Side-chain changes in a minibinder against a HicB family antitoxin

The binder covered a patch of the type II toxin-antitoxin system HicB family antitoxin from a Desulfobacteraceae bacterium, comprising one face of a helix, a neighbouring strand and nearby loops. The 93-residue minibinder met this surface with its first and third helices. All structures and outcomes here are computed predictions that have not been checked by experiment.

Target sequence: MFKYSIFVAWSDEDEAYVATIPEFPGLSAFGDTPEKAIREAKTAAKGFIKVYEEDGCDLPEPNTITSYSGQTRLRLPKSLHAALSQEAQIEGISFNTYVINLLSERHAYRKINQELETIKRLLECQKDNVIIETSTQRDLISNYQYFGEPDFVSEPTLAVKVH

Starting binder sequence: SLRSLYRNATKSLQFFRRKFEASSSSSSSSSFTESDRREYKRAERAYRRALRRLLKMADSGSDDDEELEEILVEMARAAIQQYRIIARARRRR

Folding the sequences together gives this model.
Amino acid sequence: MFKYSIFVAWSDEDEAYVATIPEFPGLSAFGDTPEKAIREAKTAAKGFIKVYEEDGCDLPEPNTITSYSGQTRLRLPKSLHAALSQEAQIEGISFNTYVINLLSERHAYRKINQELETIKRLLECQKDNVIIETSTQRDLISNYQYFGEPDFVSEPTLAVKVH
Amino acid sequence: SLRSLYRNATKSLQFFRRKFEASSSSSSSSSFTESDRREYKRAERAYRRALRRLLKMADSGSDDDEELEEILVEMARAAIQQYRIIARARRRR
Repeated sequence: MFKYSIFVAWSDEDEAYVATIPEFPGLSAFGDTPEKAIREAKTAAKGFIKVYEEDGCDLPEPNTITSYSGQTRLRLPKSLHAALSQEAQIEGISFNTYVINLLSERHAYRKINQELETIKRLLECQKDNVIIETSTQRDLISNYQYFGEPDFVSEPTLAVKVH
Repeated sequence: SLRSLYRNATKSLQFFRRKFEASSSSSSSSSFTESDRREYKRAERAYRRALRRLLKMADSGSDDDEELEEILVEMARAAIQQYRIIARARRRR
């Protein structure tokens, strides 16, 4: 049973749907329909799987929604650990909460900058008389959102981003 | 069909070529070393060899599943290497 994630998006440049599988970096496939692109991606995946097997490497684990518990362990330099602990005490909150706030702020800032880069690219293309289909996705960044306590966010693995 | 697979694999090669060229033309810094460029060209040549084998199969009407699997493996190895080179250079930016 094929449990790997397949992202499919239209590419004006290729005049085709492009499929990628994040668990297999470097895999791309194309089709004039999304269904065709998915079939071609599964075919390409056979080759990738065989390479892992021949090299004696474990196959990538499929990314599923339920595969992220929200829990992880960090090892910190002693001086950083002490500083963050003192800062949390000053704020009147737990160490865990303080660290989550810092991570959430930096993550949000990073997403904002990526949106700004997308807008800059669109404006530059308009100046050059290029017609661009506006997309809700960025070329290089996942647009993952999360609620409540933050979890780790998957980073894009390649400049090849599918919408 | 083998011809459909060939067309698809050709698009994948072009897709990587565009990503390579886009990354190498950045004005903010040259993220690609001479070694990176040589390694990329080597991986690209390996991919093209697999494409030629696939076209030959398609032209002859071959149904050799073992040869097709070998071609898919060769294409995958080359694609992985192309990706790693681009990703490595981007991390240096």

In the starting model, the first helix ran past the target's Ser28 and Phe30, while the third lay against its Gly47, Phe48 and Val51. Each design changed the binder and was compared with the parent, the best design up to that point.

The first design changed serine 12 to methionine and alanine 87 to valine, and scored below the parent. Ser12 had hydrogen-bonded to both the backbone and side chain of the target's Ser28. Methionine, lacking a hydroxyl, only packed against Ser28 and Phe30, and the binder shifted. Val87 merely grazed the target's Phe147, so the lost bonds seemed the likelier cause.

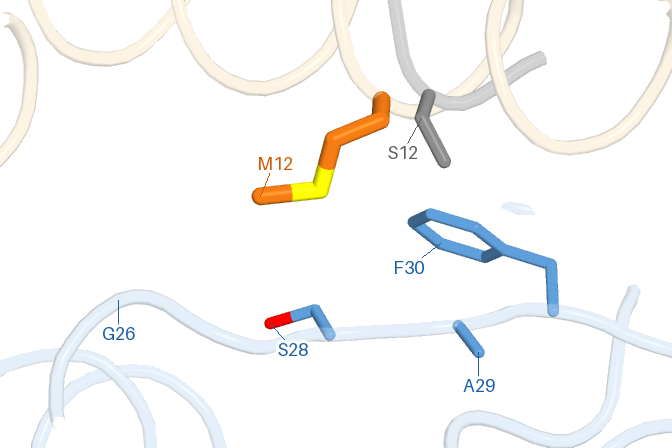
Serine 12 to methionine beside Ser28 and Phe30, with the old side chain gray, the new one orange and target residues blue. These views use one predicted model apiece and draw its polar contacts as dashes; a bond that most other predictions lack is treated as absent in the text.

Changing lysine 11 to methionine and glutamate 69 to lysine had a negative predicted effect. Met11 still rested on the target's Phe30 but lost the hydrogen bond to its Asp14 backbone. Glu69 had lain against the target's Lys50, whereas Lys69 found no steady partner, perhaps through charge repulsion. The binder again shifted.

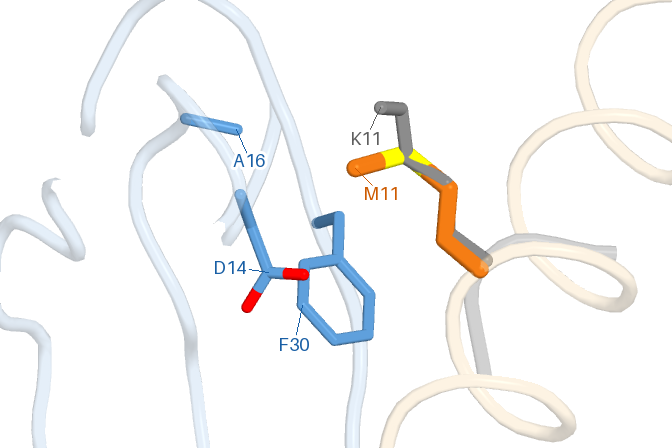
Lysine 11 to methionine, with the target's Asp14, Ala16 and Phe30.

A design with arginine 18 to serine and arginine 77 to tyrosine scored far below the parent. Arg18 had formed salt bridges with the target's Glu13 and Asp14, and Arg77 with its Glu54 and Asp55. The binder could no longer be placed reliably, plausibly because both acidic pairs had lost their positive partners.

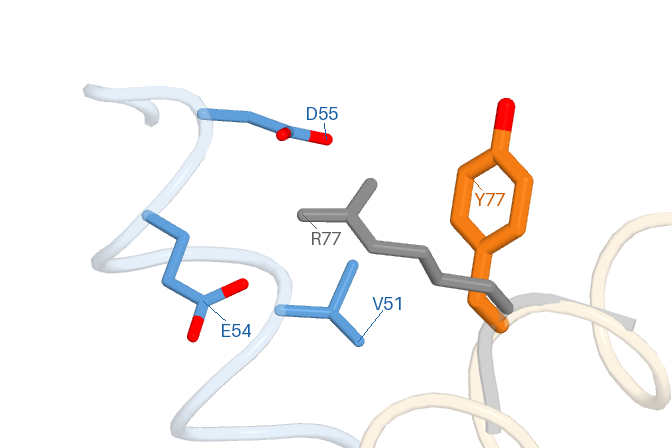
Arginine 77 to tyrosine, laid onto the parent's pose, near the target's Val51, Glu54 and Asp55.

For phenylalanine 15 to methionine with tyrosine 83 to histidine, the predicted effect was positive. Met15 packed against the target's Ser28 and Phe30, and His83 against its Pro25 and Gly26, just as their predecessors had. A flexible chain or a smaller ring may have fitted better, but the contacts did not explain the gain. This design became the parent.

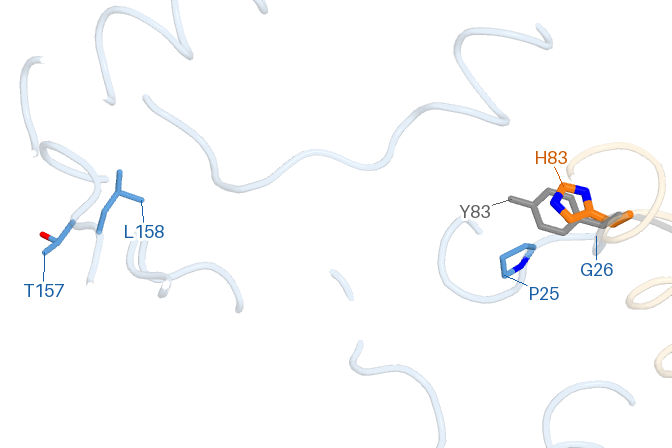
Tyrosine 83 to histidine, with the target's Pro25 and Gly26.

Phenylalanine 16 to leucine, together with alanine 76 to histidine, scored below the new parent. Leu16 only brushed the target's Gly26, which the ring had covered. Ala76 had sat against the target's Gly47 and Phe48. His76 also reached Ala44, but the binder's Leu72 left Thr43 and its Ser4 lost a hydrogen bond to Glu40. Glycine lets a neighbouring helix approach closely, so added bulk may have disturbed the fit.

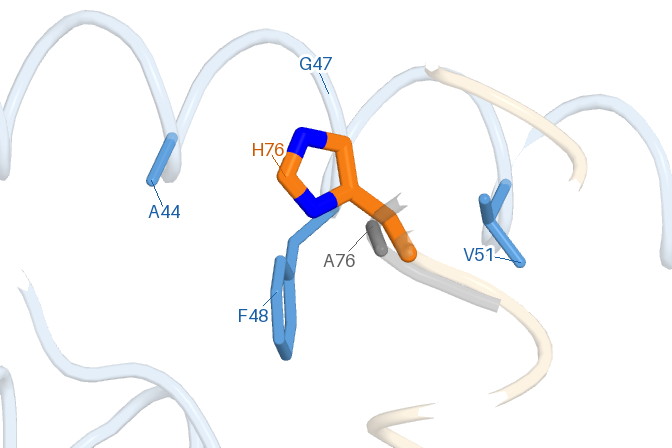
Alanine 76 to histidine among the target's Ala44, Gly47, Phe48 and Val51.

Changing serine 4 to alanine and leucine 72 to alanine left the prediction about level, and the parent was retained. Ala4 gave up the bond to the target's Glu40, while Ala72 lost the packing on Thr43 and only skimmed Gly47. Neither original contact appeared essential, although new packing between Met15 and the target's Val18 may have compensated.

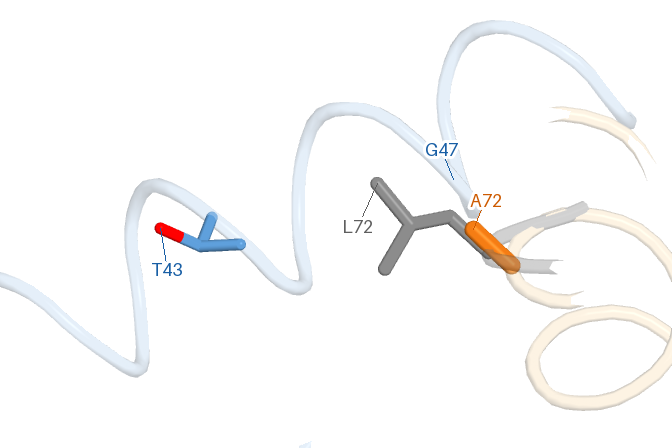
Leucine 72 to alanine, with the target's Thr43 and Gly47.

With asparagine 8 to glutamate and arginine 77 to leucine, the predicted effect was strongly negative. Asn8 had hydrogen-bonded to the target's Phe30 backbone and packed against Ala29 and Glu40. No dependable placement emerged for the variant. Glu8 would have brought like charge near Glu40, and Leu77 could not pair with Glu54 or Asp55, so either change could have been responsible.

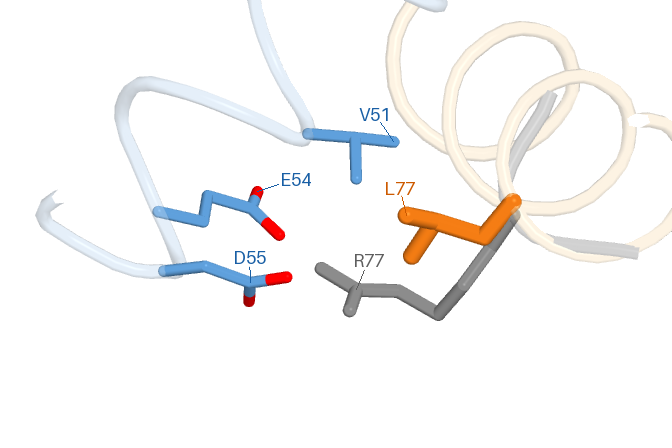
Arginine 77 to leucine, laid onto the parent's pose, near the target's Val51, Glu54 and Asp55.

The design combining asparagine 8 to arginine and alanine 79 to asparagine scored below the parent. Arg8 gained a salt bridge with the target's Glu40 but lost the bond to the Phe30 backbone, and the bonds from Ser4 to Glu40 and from Ser12 to the Ser28 backbone also disappeared. Asn79 packed on the target's Phe48, which alanine had scarcely reached. The new contacts apparently did not repay the lost hydrogen bonds.

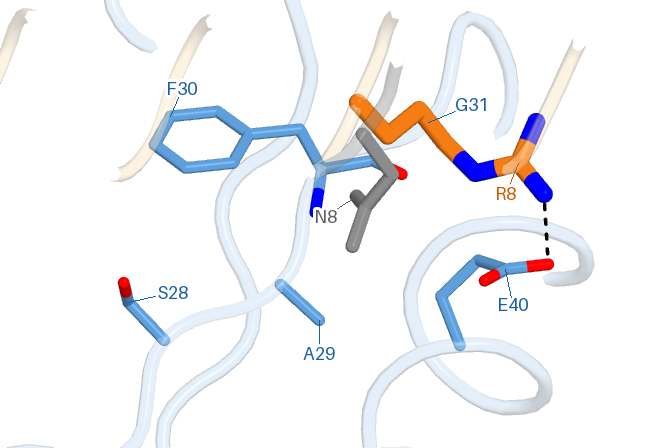
Asparagine 8 to arginine, with the target's Ala29, Phe30 and Glu40.

Lysine 11 to phenylalanine and alanine 76 to phenylalanine together had a large negative predicted effect. Lys11 had packed on the target's Phe30, whereas Phe11 spread across Asp14, Val18 and the stretch from Ser28 to Phe30. Phe76 added a contact with the target's Ala44. The binder sat differently, however, suggesting that the rings could not be accommodated in the original arrangement.

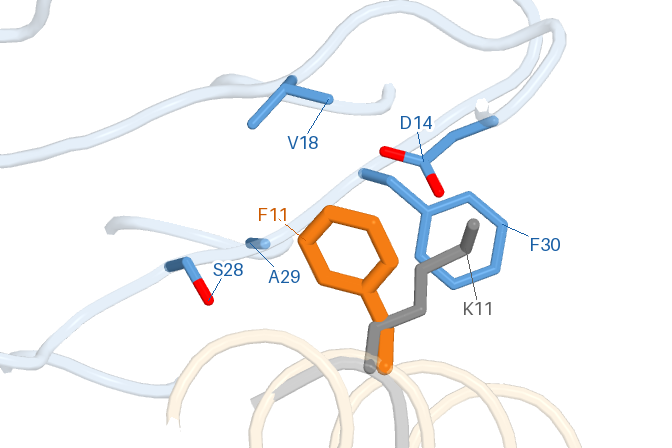
Lysine 11 to phenylalanine, with the old binder laid onto the new pose, beside the target's Asp14, Val18 and Phe30.

Changing leucine 72 to methionine and alanine 76 to isoleucine also scored far below the parent. Met72 lost touch with the target's Thr43, while Ile76 reached beyond Gly47 and Phe48 to Val51. The binder's Glu69 came close to the like-charged Glu54, and Asn8 lost its bond to the Phe30 backbone. Crowding at position 76 may thus have been felt in the other helix.

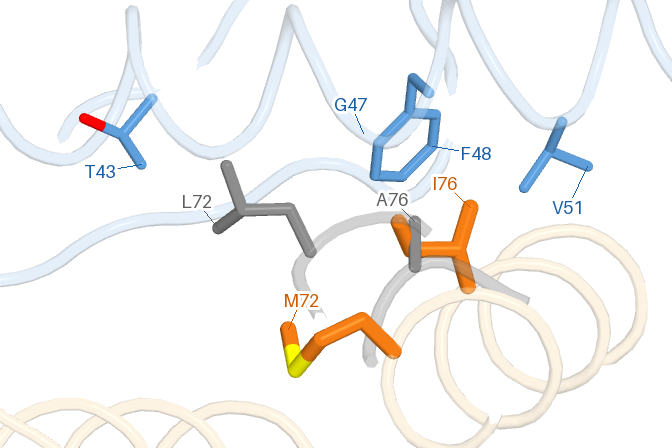
Alanine 76 to isoleucine and leucine 72 to methionine, with the target's Thr43, Gly47, Phe48 and Val51.

The predicted effect of methionine 15 to glutamine with alanine 76 to tryptophan was strongly negative. Gln15 exchanged packing on the target's Ser28 and Phe30 for a hydrogen bond to Ser28, while Ser12 lost its own bonds to that residue. Trp76 extended to the target's Ala44, and Leu72 came off Thr43. Both added polarity and added bulk could have contributed.

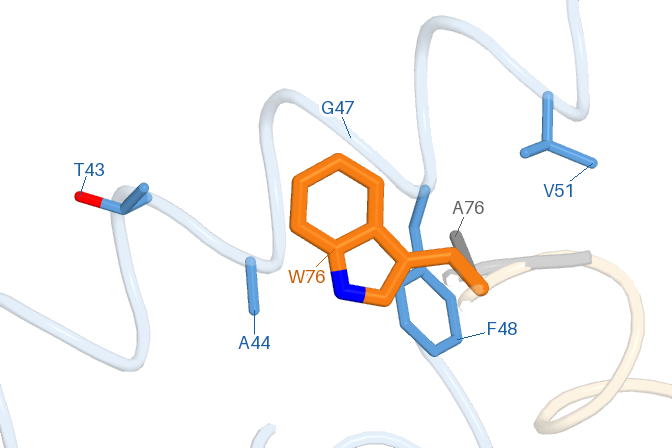
Alanine 76 to tryptophan among the target's Thr43, Ala44, Gly47, Phe48 and Val51.

A design with glutamate 69 to leucine and isoleucine 80 to valine scored about the same as the parent and was not carried forward. Leu69 traded a salt bridge with the target's Lys50 for packing along Lys46 and Lys50, whose long hydrocarbon stems can accept a nonpolar neighbour. The shorter Val80 kept Phe48 but lost Val51. Both positions seemed to allow some latitude.

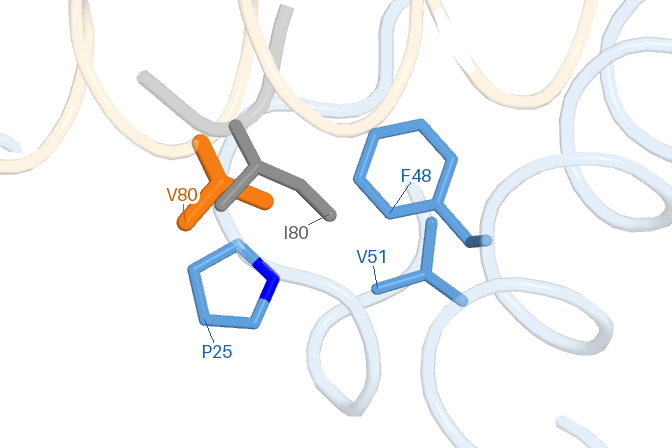
Isoleucine 80 to valine, with the target's Pro25, Phe48 and Val51.

Arginine 18 to phenylalanine, paired with leucine 72 to tyrosine, scored far below the parent. Tyr72 still packed on the target's Thr43, but Phe18 had no lasting contact in place of the salt bridges to Glu13 and Asp14. The binder shifted, and Ser12 lost its bond to the Ser28 backbone. As with the earlier serine at position 18, the missing charge was a likely contributor.

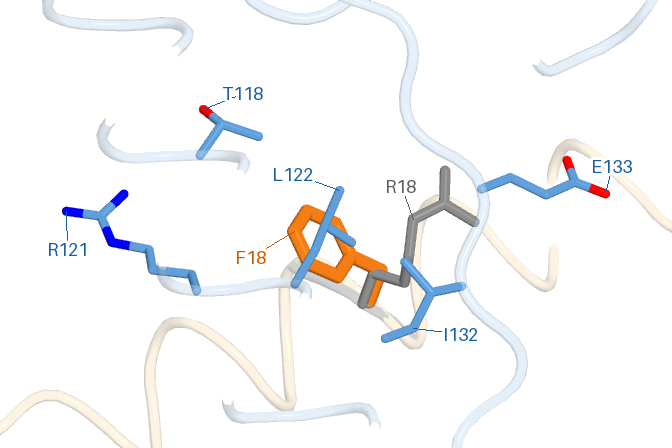
Arginine 18 to phenylalanine, with the old binder laid onto the new pose, near the target's Arg121, Leu122 and Ile132.

Changing leucine 5 to methionine and asparagine 8 to serine had a positive predicted effect. Met5 packed on the target's Thr43 as leucine had. Ser8 kept the Phe30 backbone bond and the Glu40 contact, and packed against Phe30 instead of Ala29. The binder's Lys11 and Ala79 also settled against the target's Ala16 and Phe48, respectively. The smaller serine may have allowed a snugger fit, though its share could not be separated from that of Met5. This design became the parent.

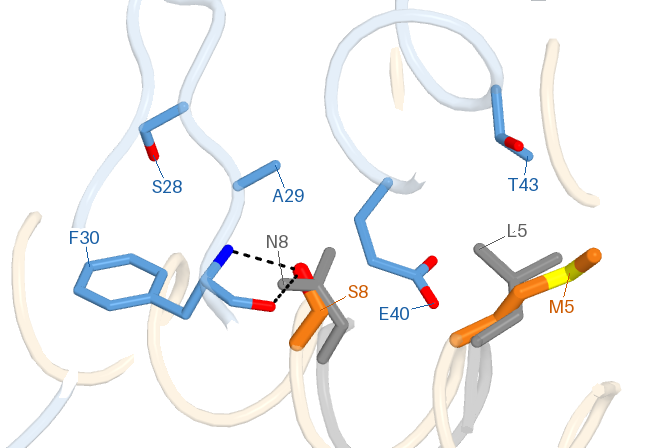
Asparagine 8 to serine and leucine 5 to methionine, with the target's Ala29, Phe30, Glu40 and Thr43.

With glutamine 14 to arginine and phenylalanine 16 to histidine, the predicted effect was neutral, and the parent stayed. Neither residue at position 14 held a contact with the target. His16 preserved the ring packing on the target's Gly26 and added a hydrogen bond to its backbone, without evident benefit.

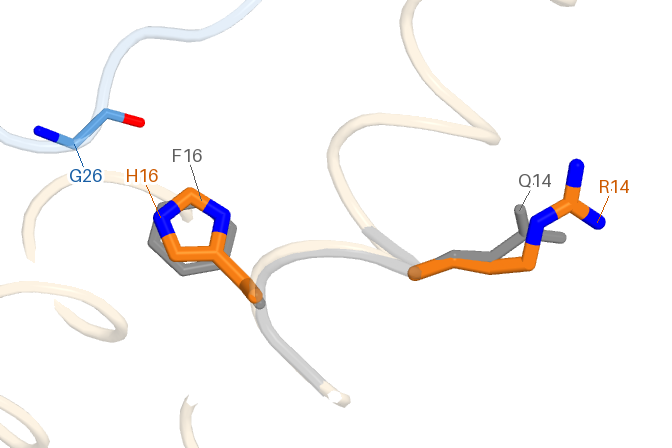
Phenylalanine 16 to histidine and glutamine 14 to arginine, with the old binder laid onto the new pose and the target's Gly26 drawn.

The best design overall carried Met5, Ser8, Met15 and His83. It scored far above the starting binder, and its interface was predicted with confidence.

Final binder sequence: SLRSMYRSATKSLQMFRRKFEASSSSSSSSSFTESDRREYKRAERAYRRALRRLLKMADSGSDDDEELEEILVEMARAAIQQHRIIARARRRR

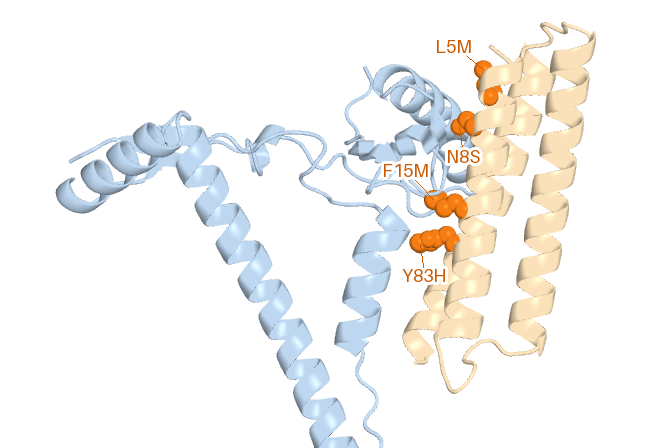
The whole final complex, with the target pale blue, the binder pale orange and side chains that differ from the start as orange spheres.

Because changes came in pairs, the preferences at individual positions remained inferences. On the first helix, the predictions favored small hydrogen-bonding side chains, Ser8 and Ser12, against the target's Phe30 backbone and Ser28. They also favored lysine at 11, methionine at 5 and 15, and a ring at 16 over the target's Gly26. On the third helix, they favored alanine at 76 against Gly47 and Phe48, an aliphatic residue at 80 on Phe48, and histidine at 83 beside Pro25. Arginines at 18 and 77 supplied the positive charge for the target's acidic pairs, Glu13 with Asp14 and Glu54 with Asp55.

Alanine at 4 and 72 and leucine at 69 appeared tolerable. The predictions argued against removing either of those arginines, enlarging residue 76, placing a long charged side chain at 8 or a lysine at 69, and giving up the hydrogen bonds to the target's strand for extra packing.